The target is 3-isopropylmalate dehydratase from Verrucomicrobiota.

Target sequence: MTKSVFTGPVYVVRDNIDTDQIISAQYLNLVPTIAEEYEKLGSYALDGLPKSLYATRYIKDGQLDSEYPIVVAGKNFGCGSSREHAPIAMGSANCEIVLAESFARIFFRNCVATGELYPCECADRLCDILKTGDVVTVDLDKASVTVPATGKVYQFKPLGDVRPVVDAGGLFNFARNSGMIAAQK

Starting binder: ESEEEIEERFRSDFRRLLDRLEEGLTSEEAKEDIKNLLDKFKPYVKSEENLKTLQELIEKLVDVFLESN

Predicted complex (target, then binder):
């Protein structure tokens, strides 16, 4: 059964986080279907964020992944060049959900295509409300974010028709897991 | 051809479809691209019923993406 409820600390970023900040172009030669290269991509997720604005890093020095399964962002998350490596790097770093005020179109599409994380659009500006380290519970079926410390609940746009593809880990995985493709590992 | 090689070709072809959607494909152009994609992967699909299901899923995803343009 695919997980629909996620609880954990958030990592909060602001507006216009571009694909270079998410994953530097120098790592685009890594092949995500190779396990060691996938892990390496994850170790660089959000490494391009300016340290003057983000003193708390998404990934601690010496670690390969993040303690933050949920990223909270402002407007236009994932802007810039089309990079499927961006959601892949975040997914490899243990990101399960991005809650953003809005997504760049191509980042949203790449999230669905790769199935690495759930791109959840929330009209409330959560990046002004939450701080890095705050614990929230995200319920994909109810399309809600609950802040247990305050009891407040926020609604996000349900994923609708893209949900099954992300649940499966992307379109190819959906076809394989459903038994549609003959080859199996 | 390994499963990894099949997956990489599928990802590459689907990424090309996404790039063309960003460039402004019409609904009719997108349907032709989906047909071409499915024709290439037909040999790996176990049955005609599964092929139809996969086609319907891809068409639904493309419709969602076109509405976001």
């Amino acid at each position: 059964m695919t997980k629909s409820v996620f609880t954990g600390p958030v990592y909060v970023v602001r507006d216009n986080i571009d694909t270079d900040q998410i994953i530097s172009a120098q790592y685009l030669n890594l092949v995500p279907t190779i396990a060691e290269e996938y892990e390496k991509l994850g170790s660089y997720a959000l490494d391009g964020l300016p340290k003057s604005l983000y003193a708390t890093r998404y990934i601690k020095d010496g670690q390969l992944d993040s303690e933050y399964p949920i990223v909270v962002a402002g407007k236009n998350f994932g802007c810039g060049s089309s990079r499927e490596h961006a959601p892949i790097a975040m997914g490899s770093a243990n990101c399960e959900i991005v809650l953003a005020e809005s997504f760049a179109r191509i980042f949203f599409r790449n999230c669905v295509a790769t199935g690495e994380l759930y791109p959840c659009e929330c009209a409330d500006r959560l990046c002004d409300i939450l701080k890095t380290g705050d614990v929230v519970t995200v319920d994909l079926d109810k399309a809600s974010v609950t802040v247990p410390a305050t009891g407040k609940v926020y609604q996000f746009k349900p994923l609708g028709d893209v949900r099954p593809v992300v649940d499966a880990g992307g379109l190819f995985n959906f076809a394989r897991n459903s038994g549609m493709i003959a080859a199996q590992k | 051809e390994s499963e990894e090689e099949i997956e990489e070709r599928f990802r590459s072809d689907f990424r090309r479809l996404l790039d063309r959607l960003e460039e402004g494909l019409t609904s009719e152009e997108a349907k032709e691209d989906i047909k071409n994609l499915l024709d290439k992967f037909k040999p790996y699909v176990k049955s005609e019923e599964n092929l139809k299901t996969l086609q319907e899923l891809i068409e639904k995803l493309v419709d969602v993406f076109l509405e976001s343009n």

All structures and binding outcomes here are computed predictions, and none has been tested by experiment.

## Variant 1: R15Y/V45P

The first variant, R15Y/V45P, is predicted to bind more loosely than the starting design, which remains the reference. Binder Arg15, in helix 1, forms a salt bridge with target Glu84, while loop residue Val45 only grazes target Met180 and Ile181. The variant cannot be placed reliably on the target, so the lost charge and the proline's backbone constraint are both possible causes.

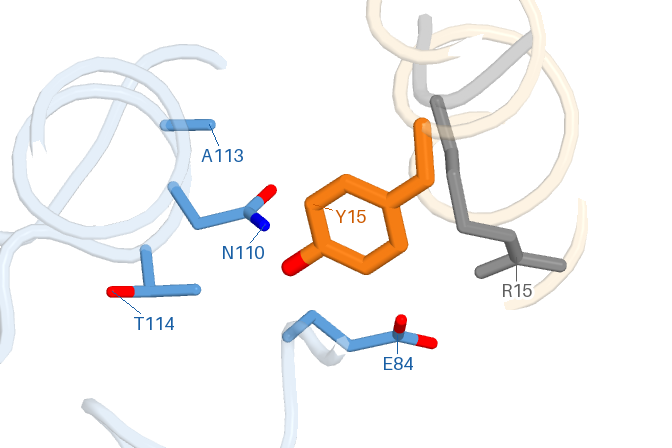
R15Y near target Glu84, Asn110 and Ala113, with the old side chain gray, the new one orange and target residues blue. Only one of the repeated predictions is pictured each time, with dashes for its possible hydrogen bonds; the text counts only contacts that most of the models share.

## Variant 2: E22D

If E22D is made, binding is likely to improve, and this variant becomes the reference. Binder Glu22, in helix 1, forms salt bridges with target Arg105 and Arg109, which the shorter aspartate hardly reaches. Binder Asn69 gains a contact with Arg105, but the contacts do not clearly explain the improvement.

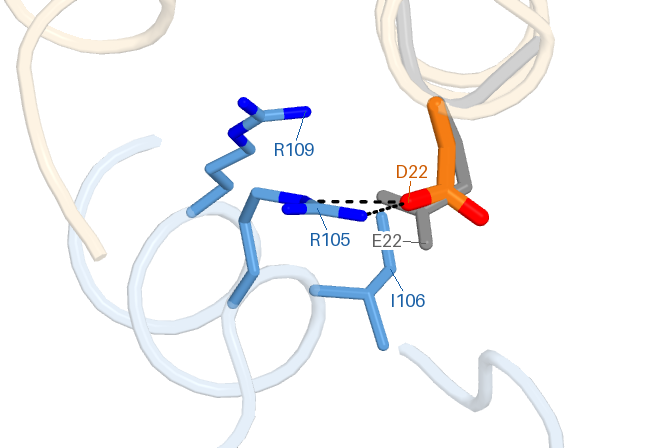
E22D beside target Arg105, Ile106 and Arg109.

## Variant 3: F14Y

Once F14Y is introduced, predicted binding weakens, so the edit is dropped. Either ring at this helix 1 position packs against target Ala113 and Leu171, though binder Glu3 loses packing against target Arg176. The added hydroxyl may be poorly tolerated in these nonpolar surroundings.

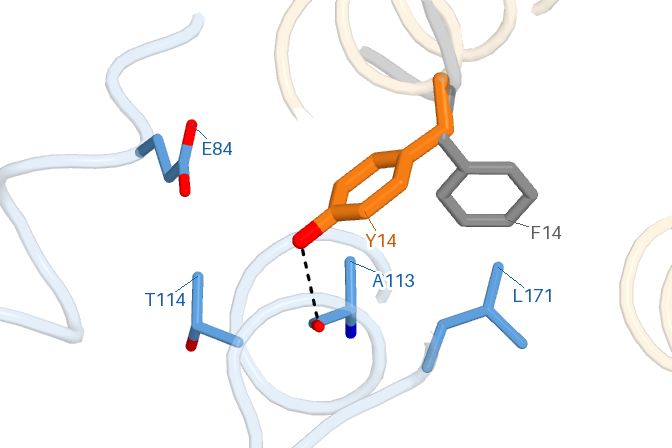
F14Y with target Glu84, Ala113, Thr114 and Leu171.

## Variant 4: N50A

The N50A variant is expected to gain affinity and is carried forward. In helix 3, binder Asn50 hydrogen-bonds to the backbone of target Gly179 and rests against Met180. Alanine keeps only the Met180 contact. The hydrogen bond appears dispensable, and a small, helix-favoring residue may suit the methionine better.

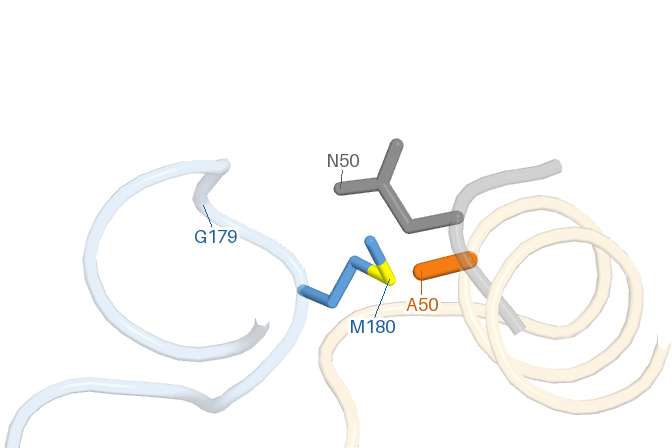
N50A next to target Gly179 and Met180.

## Variant 5: K46V/S68M

With K46V/S68M, the binder is predicted to be tighter than the reference, and both edits are kept. Binder Lys46, in a loop, lies against target Gly179 and Ala182 and shares a backbone hydrogen bond with Met180. Valine preserves that bond and packs against Met180, Ile181 and Ala182. Near the binder's C-terminus, Ser68 has no lasting contact, whereas methionine reaches target Arg105 and Phe108. Both edits add nonpolar packing, and this comparison cannot divide the credit.

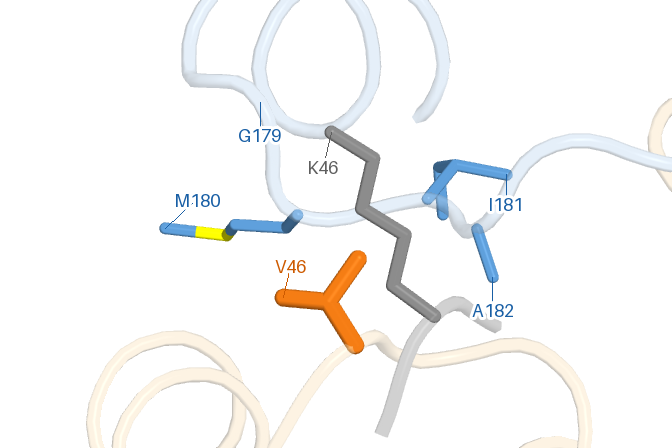
K46V along target Gly179, Met180, Ile181 and Ala182.

## Variant 6: I6P/E7Q

If I6P/E7Q is made, binding is likely to be much poorer, and the reference stands. Binder Ile6 packs against target Phe172 and Gln184, while proline just brushes Phe172 and may distort helix 1. Gln7 keeps the contact of Glu7 with Phe172 but loses its salt bridge to target Arg176. Either edit could be costly.

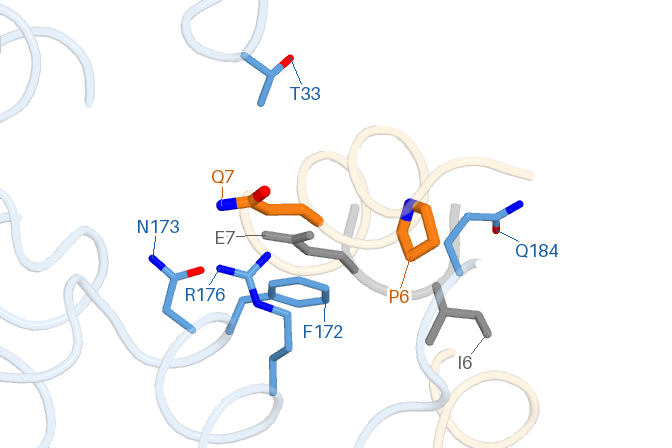
I6P/E7Q near target Phe172, Arg176 and Gln184.

## Variant 7: R15F

Once R15F is introduced, the binder is modelled as weaker, so Arg15 stays. Phenylalanine still touches target Glu84 and also reaches Asn110, Ala113 and Thr114, but it cannot form the salt bridge. The charge pair seems worth more than the broader packing, which also fits the result for R15Y/V45P.

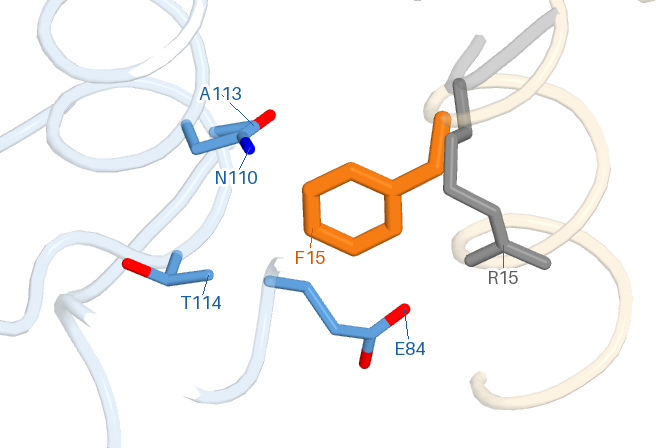
R15F among target Glu84, Asn110, Ala113 and Thr114.

## Variant 8: E7R/F10Q

The E7R/F10Q variant is expected to lose much of its affinity and is discarded. In the reference, binder Glu7 pairs with target Arg176, and Phe10 packs against target Leu171 and Phe172. No dependable bound structure emerges for the variant. Placing a positive charge by Arg176 and a polar amide on a hydrophobic patch could each contribute.

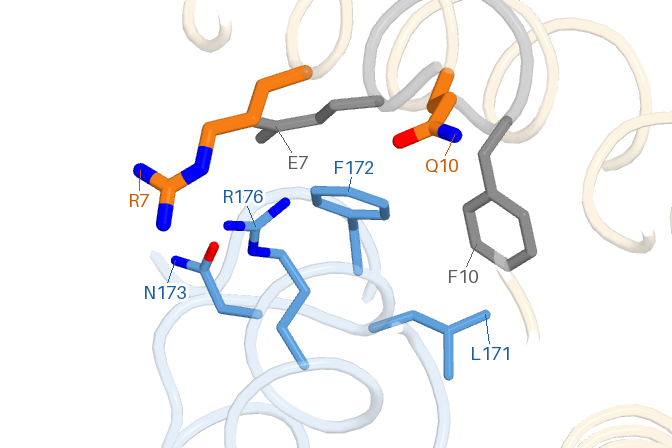
E7R/F10Q near target Leu171, Phe172 and Arg176.

## Variant 9: E67A

The next edit, E67A, gives about the same predicted binding as the reference and is not adopted. Neither glutamate nor alanine at this position late in helix 3 makes a persistent contact with the target, which probably explains the indifference.

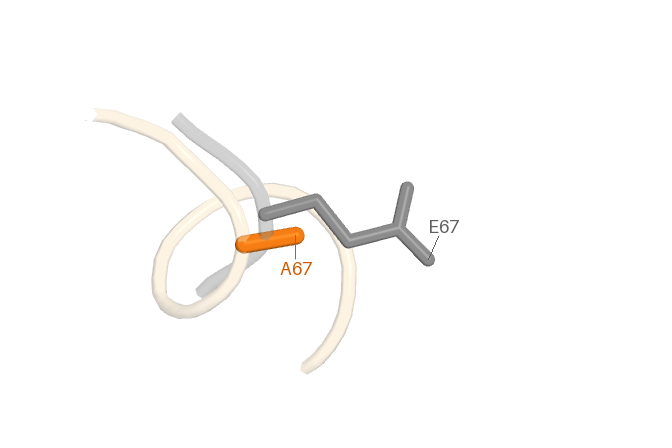
E67A, with no target residue close enough to be drawn.

## Variant 10: V46Y

If V46Y is made, binding is likely to be far poorer, so valine stays. Tyrosine keeps the backbone hydrogen bond to target Met180 but trades packing on Met180, Ile181 and Ala182 for a contact with Gly179. Binder Ile6 also loses touch with target Gln184. The large ring apparently cannot settle against this loop as compact valine does.

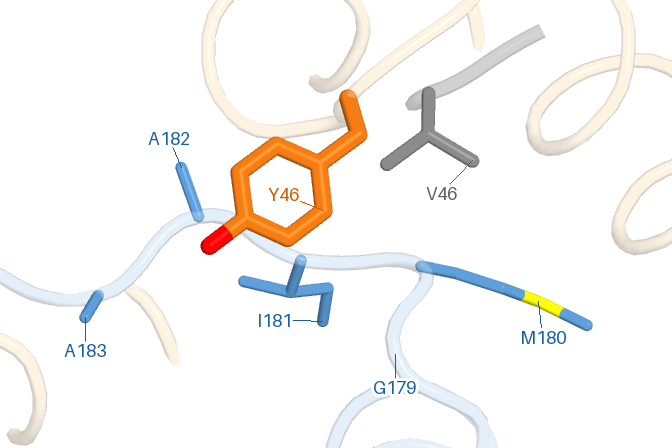
V46Y beside the target loop from Gly179 to Ala183.

## Variant 11: R11N/L54K

Once R11N/L54K is introduced, predicted binding falls sharply, and neither edit is kept. Binder Arg11, in helix 1, makes only marginal contact with target Asn173, while Leu54, in helix 3, packs against target Met180. The variant's placement is too uncertain to read contacts from. Burying a lysine charge is a plausible cause, but R11N cannot be excluded.

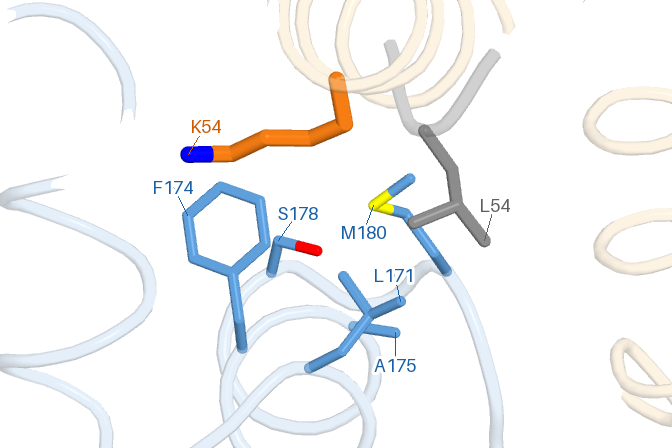
L54K among target Leu171, Phe174, Ala175 and Met180.

## Variant 12: V46K

The V46K variant, which restores the starting residue, is expected to lose a great deal of affinity and is dropped. Lysine touches only target Gly179, giving up valine's packing and the backbone hydrogen bond to Met180. Binder Ile6 loses target Gln184, and new contacts of binder Val45 with Met180 and Leu54 with Ala175 do not compensate. Because Met68 is still present, this suggests that valine itself contributes to the gain from K46V/S68M.

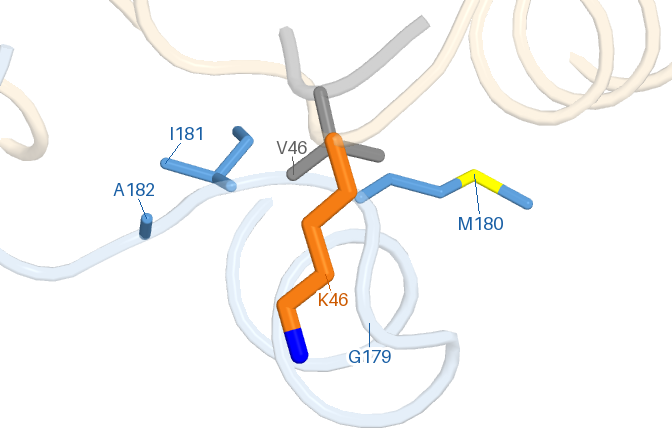
V46K against target Gly179, Met180, Ile181 and Ala182.

## Variant 13: E3D/V45A

With E3D/V45A, the binder is predicted to be looser than the reference, which is retained. Asp3, early in helix 1, keeps the salt bridge to target Arg176 and adds a contact with Gln184. Ala45, like valine, only skims the target loop at Met180. Binder Leu54 gains target Ala175, but Ile6 loses Gln184 and Glu7 loses its bridge to Arg176. These indirect losses may explain the decline, though neither edit is isolated.

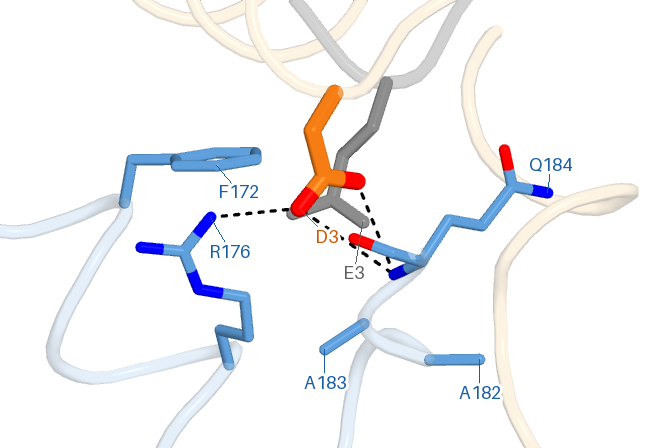
E3D near target Phe172, Arg176 and Gln184.

## Variant 14: D19L/L54I

If D19L/L54I is made, binding is likely to be poorer, so the reference is unchanged. Binder position 19, in helix 1, stays at the fringe near target Ser82. Ile54 keeps target Met180 and adds Ala175 and Ser178, while binder Phe10, Phe41 and Val45 also come to touch Met180. However, the Val46 backbone bond to Met180, the Glu7 bridge to Arg176 and the Ile6 contact with Gln184 all disappear. The extra packing seems not to repay these losses.

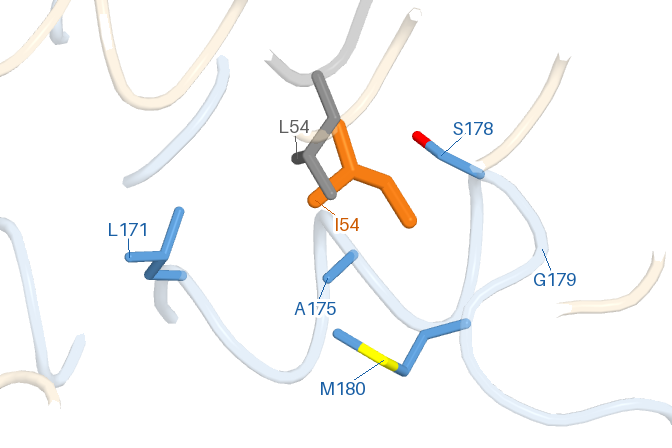
L54I with target Ala175, Ser178 and Met180.

## Variant 15: V45F/L57Y

Once V45F/L57Y is introduced, the binder is modelled as tighter, and it becomes the reference. Phe45 packs against target Met180 and Ile181, where valine made only glancing contact. In helix 3, Tyr57 keeps leucine's contacts with target Val165 and Phe174, gives up Leu171 and hydrogen-bonds to the backbone of Asp161. Binder Lys60 loses Asp161, while Leu54 gains target Phe174 and Ala175 and Glu3 gains Gln184. Either ring, or both, may account for the improvement.

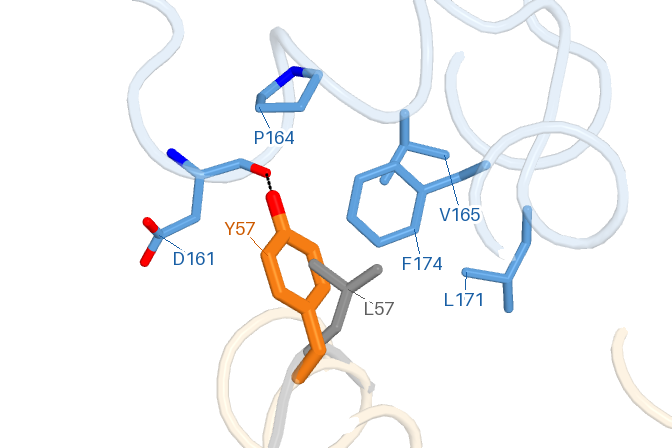
L57Y among target Asp161, Val165, Leu171 and Phe174.

## Variant 16: F14Y/I58T

The F14Y/I58T variant is expected to lose affinity heavily and is set aside. Tyr14 retains the contacts of Phe14 with target Ala113 and Leu171. In helix 3, binder Ile58 packs against Leu171, which threonine scarcely reaches. Both edits bring a hydroxyl near this leucine. The drop exceeds that for F14Y alone, suggesting a further cost from I58T, although the references differ.

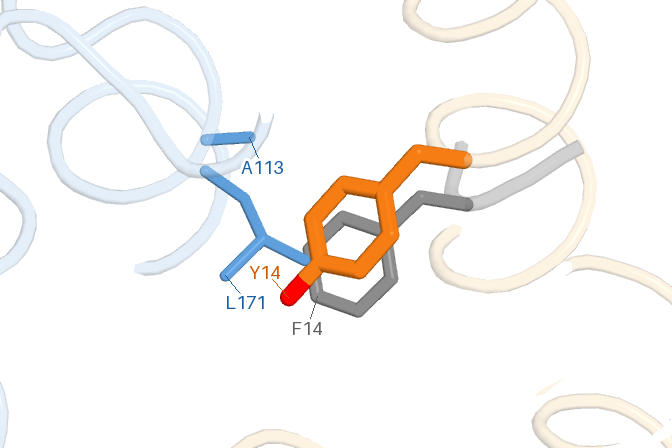
F14Y beside target Ala113 and Leu171.

## Variant 17: F45I/I58A

With F45I/I58A, predicted binding is far looser than for the reference, and neither edit is adopted. Ile45 largely loses the ring's packing against target Met180 and Ile181, and Ala58 falls short of target Leu171. Binder Glu3 also loses target Gln184, and Leu54 loses Phe174. Both smaller side chains probably leave gaps, but their effects cannot be separated.

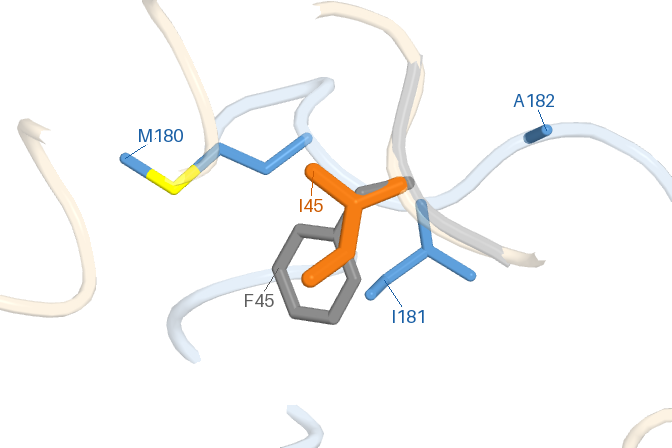
F45I next to target Met180, Ile181 and Ala182.

## Variant 18: F10M/F65R

If F10M/F65R is made, binding is likely to be much poorer, and the reference holds. Binder Phe10 covers target Leu171 and Phe172. Phe65, in helix 3, packs against target Phe108, Arg109 and Val112, with a backbone hydrogen bond to Arg109. The variant yields no trustworthy complex. Losing either ring could matter, and Arg65 may also be repelled by target Arg105 and Arg109.

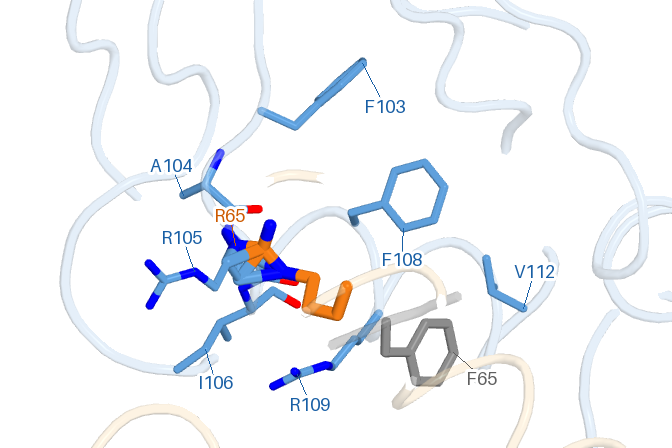
F65R among target Arg105, Phe108, Arg109 and Val112.

## What the target favors

The best design is variant 15, which carries E22D/V45F/K46V/N50A/L57Y/S68M. It is predicted to bind far better than the starting design, with a confidently modelled interface.

Final binder: ESEEEIEERFRSDFRRLLDRLDEGLTSEEAKEDIKNLLDKFKPYFVSEEALKTLQEYIEKLVDVFLEMN

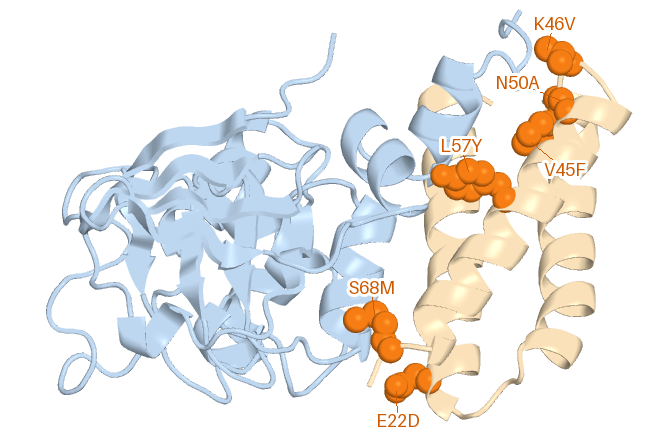
The final complex, with the target pale blue, the binder pale orange and side chains that differ from the start as orange spheres.

The predictions favor a hydrophobic center. Binder Phe10, Phe14 and Ile58 gather around target Leu171, Ile6 lies on Phe172, and Leu61 covers Val162 and Val165. Phe65 and Met68 extend the packing to target Phe108. Tyr57 combines a ring against target Val165 and Phe174 with a hydrogen bond to the Asp161 backbone.

Along the target loop from Met180 to Ala182, the predictions favor backbone hydrogen bonds from binder positions 44 and 46, supported by well-fitted nonpolar side chains: compact valine at 46, small alanine at 50, and, on less direct evidence, phenylalanine at 45 and leucine at 54.

At the edges, they favor complementary charges, with binder Glu3 and Glu7 facing target Arg176, and Arg15 and Arg11 facing Glu84. Not every polar contact is needed, since E22D and N50A each improve predicted binding while giving up such contacts.

The predictions disfavor tyrosine at binder position 14, an aromatic ring in place of Arg15, and lysine or tyrosine at 46. Combined edits also caution against proline in helix 1, polar or smaller residues around target Leu171, and positive charges near the target's arginines or at binder position 54.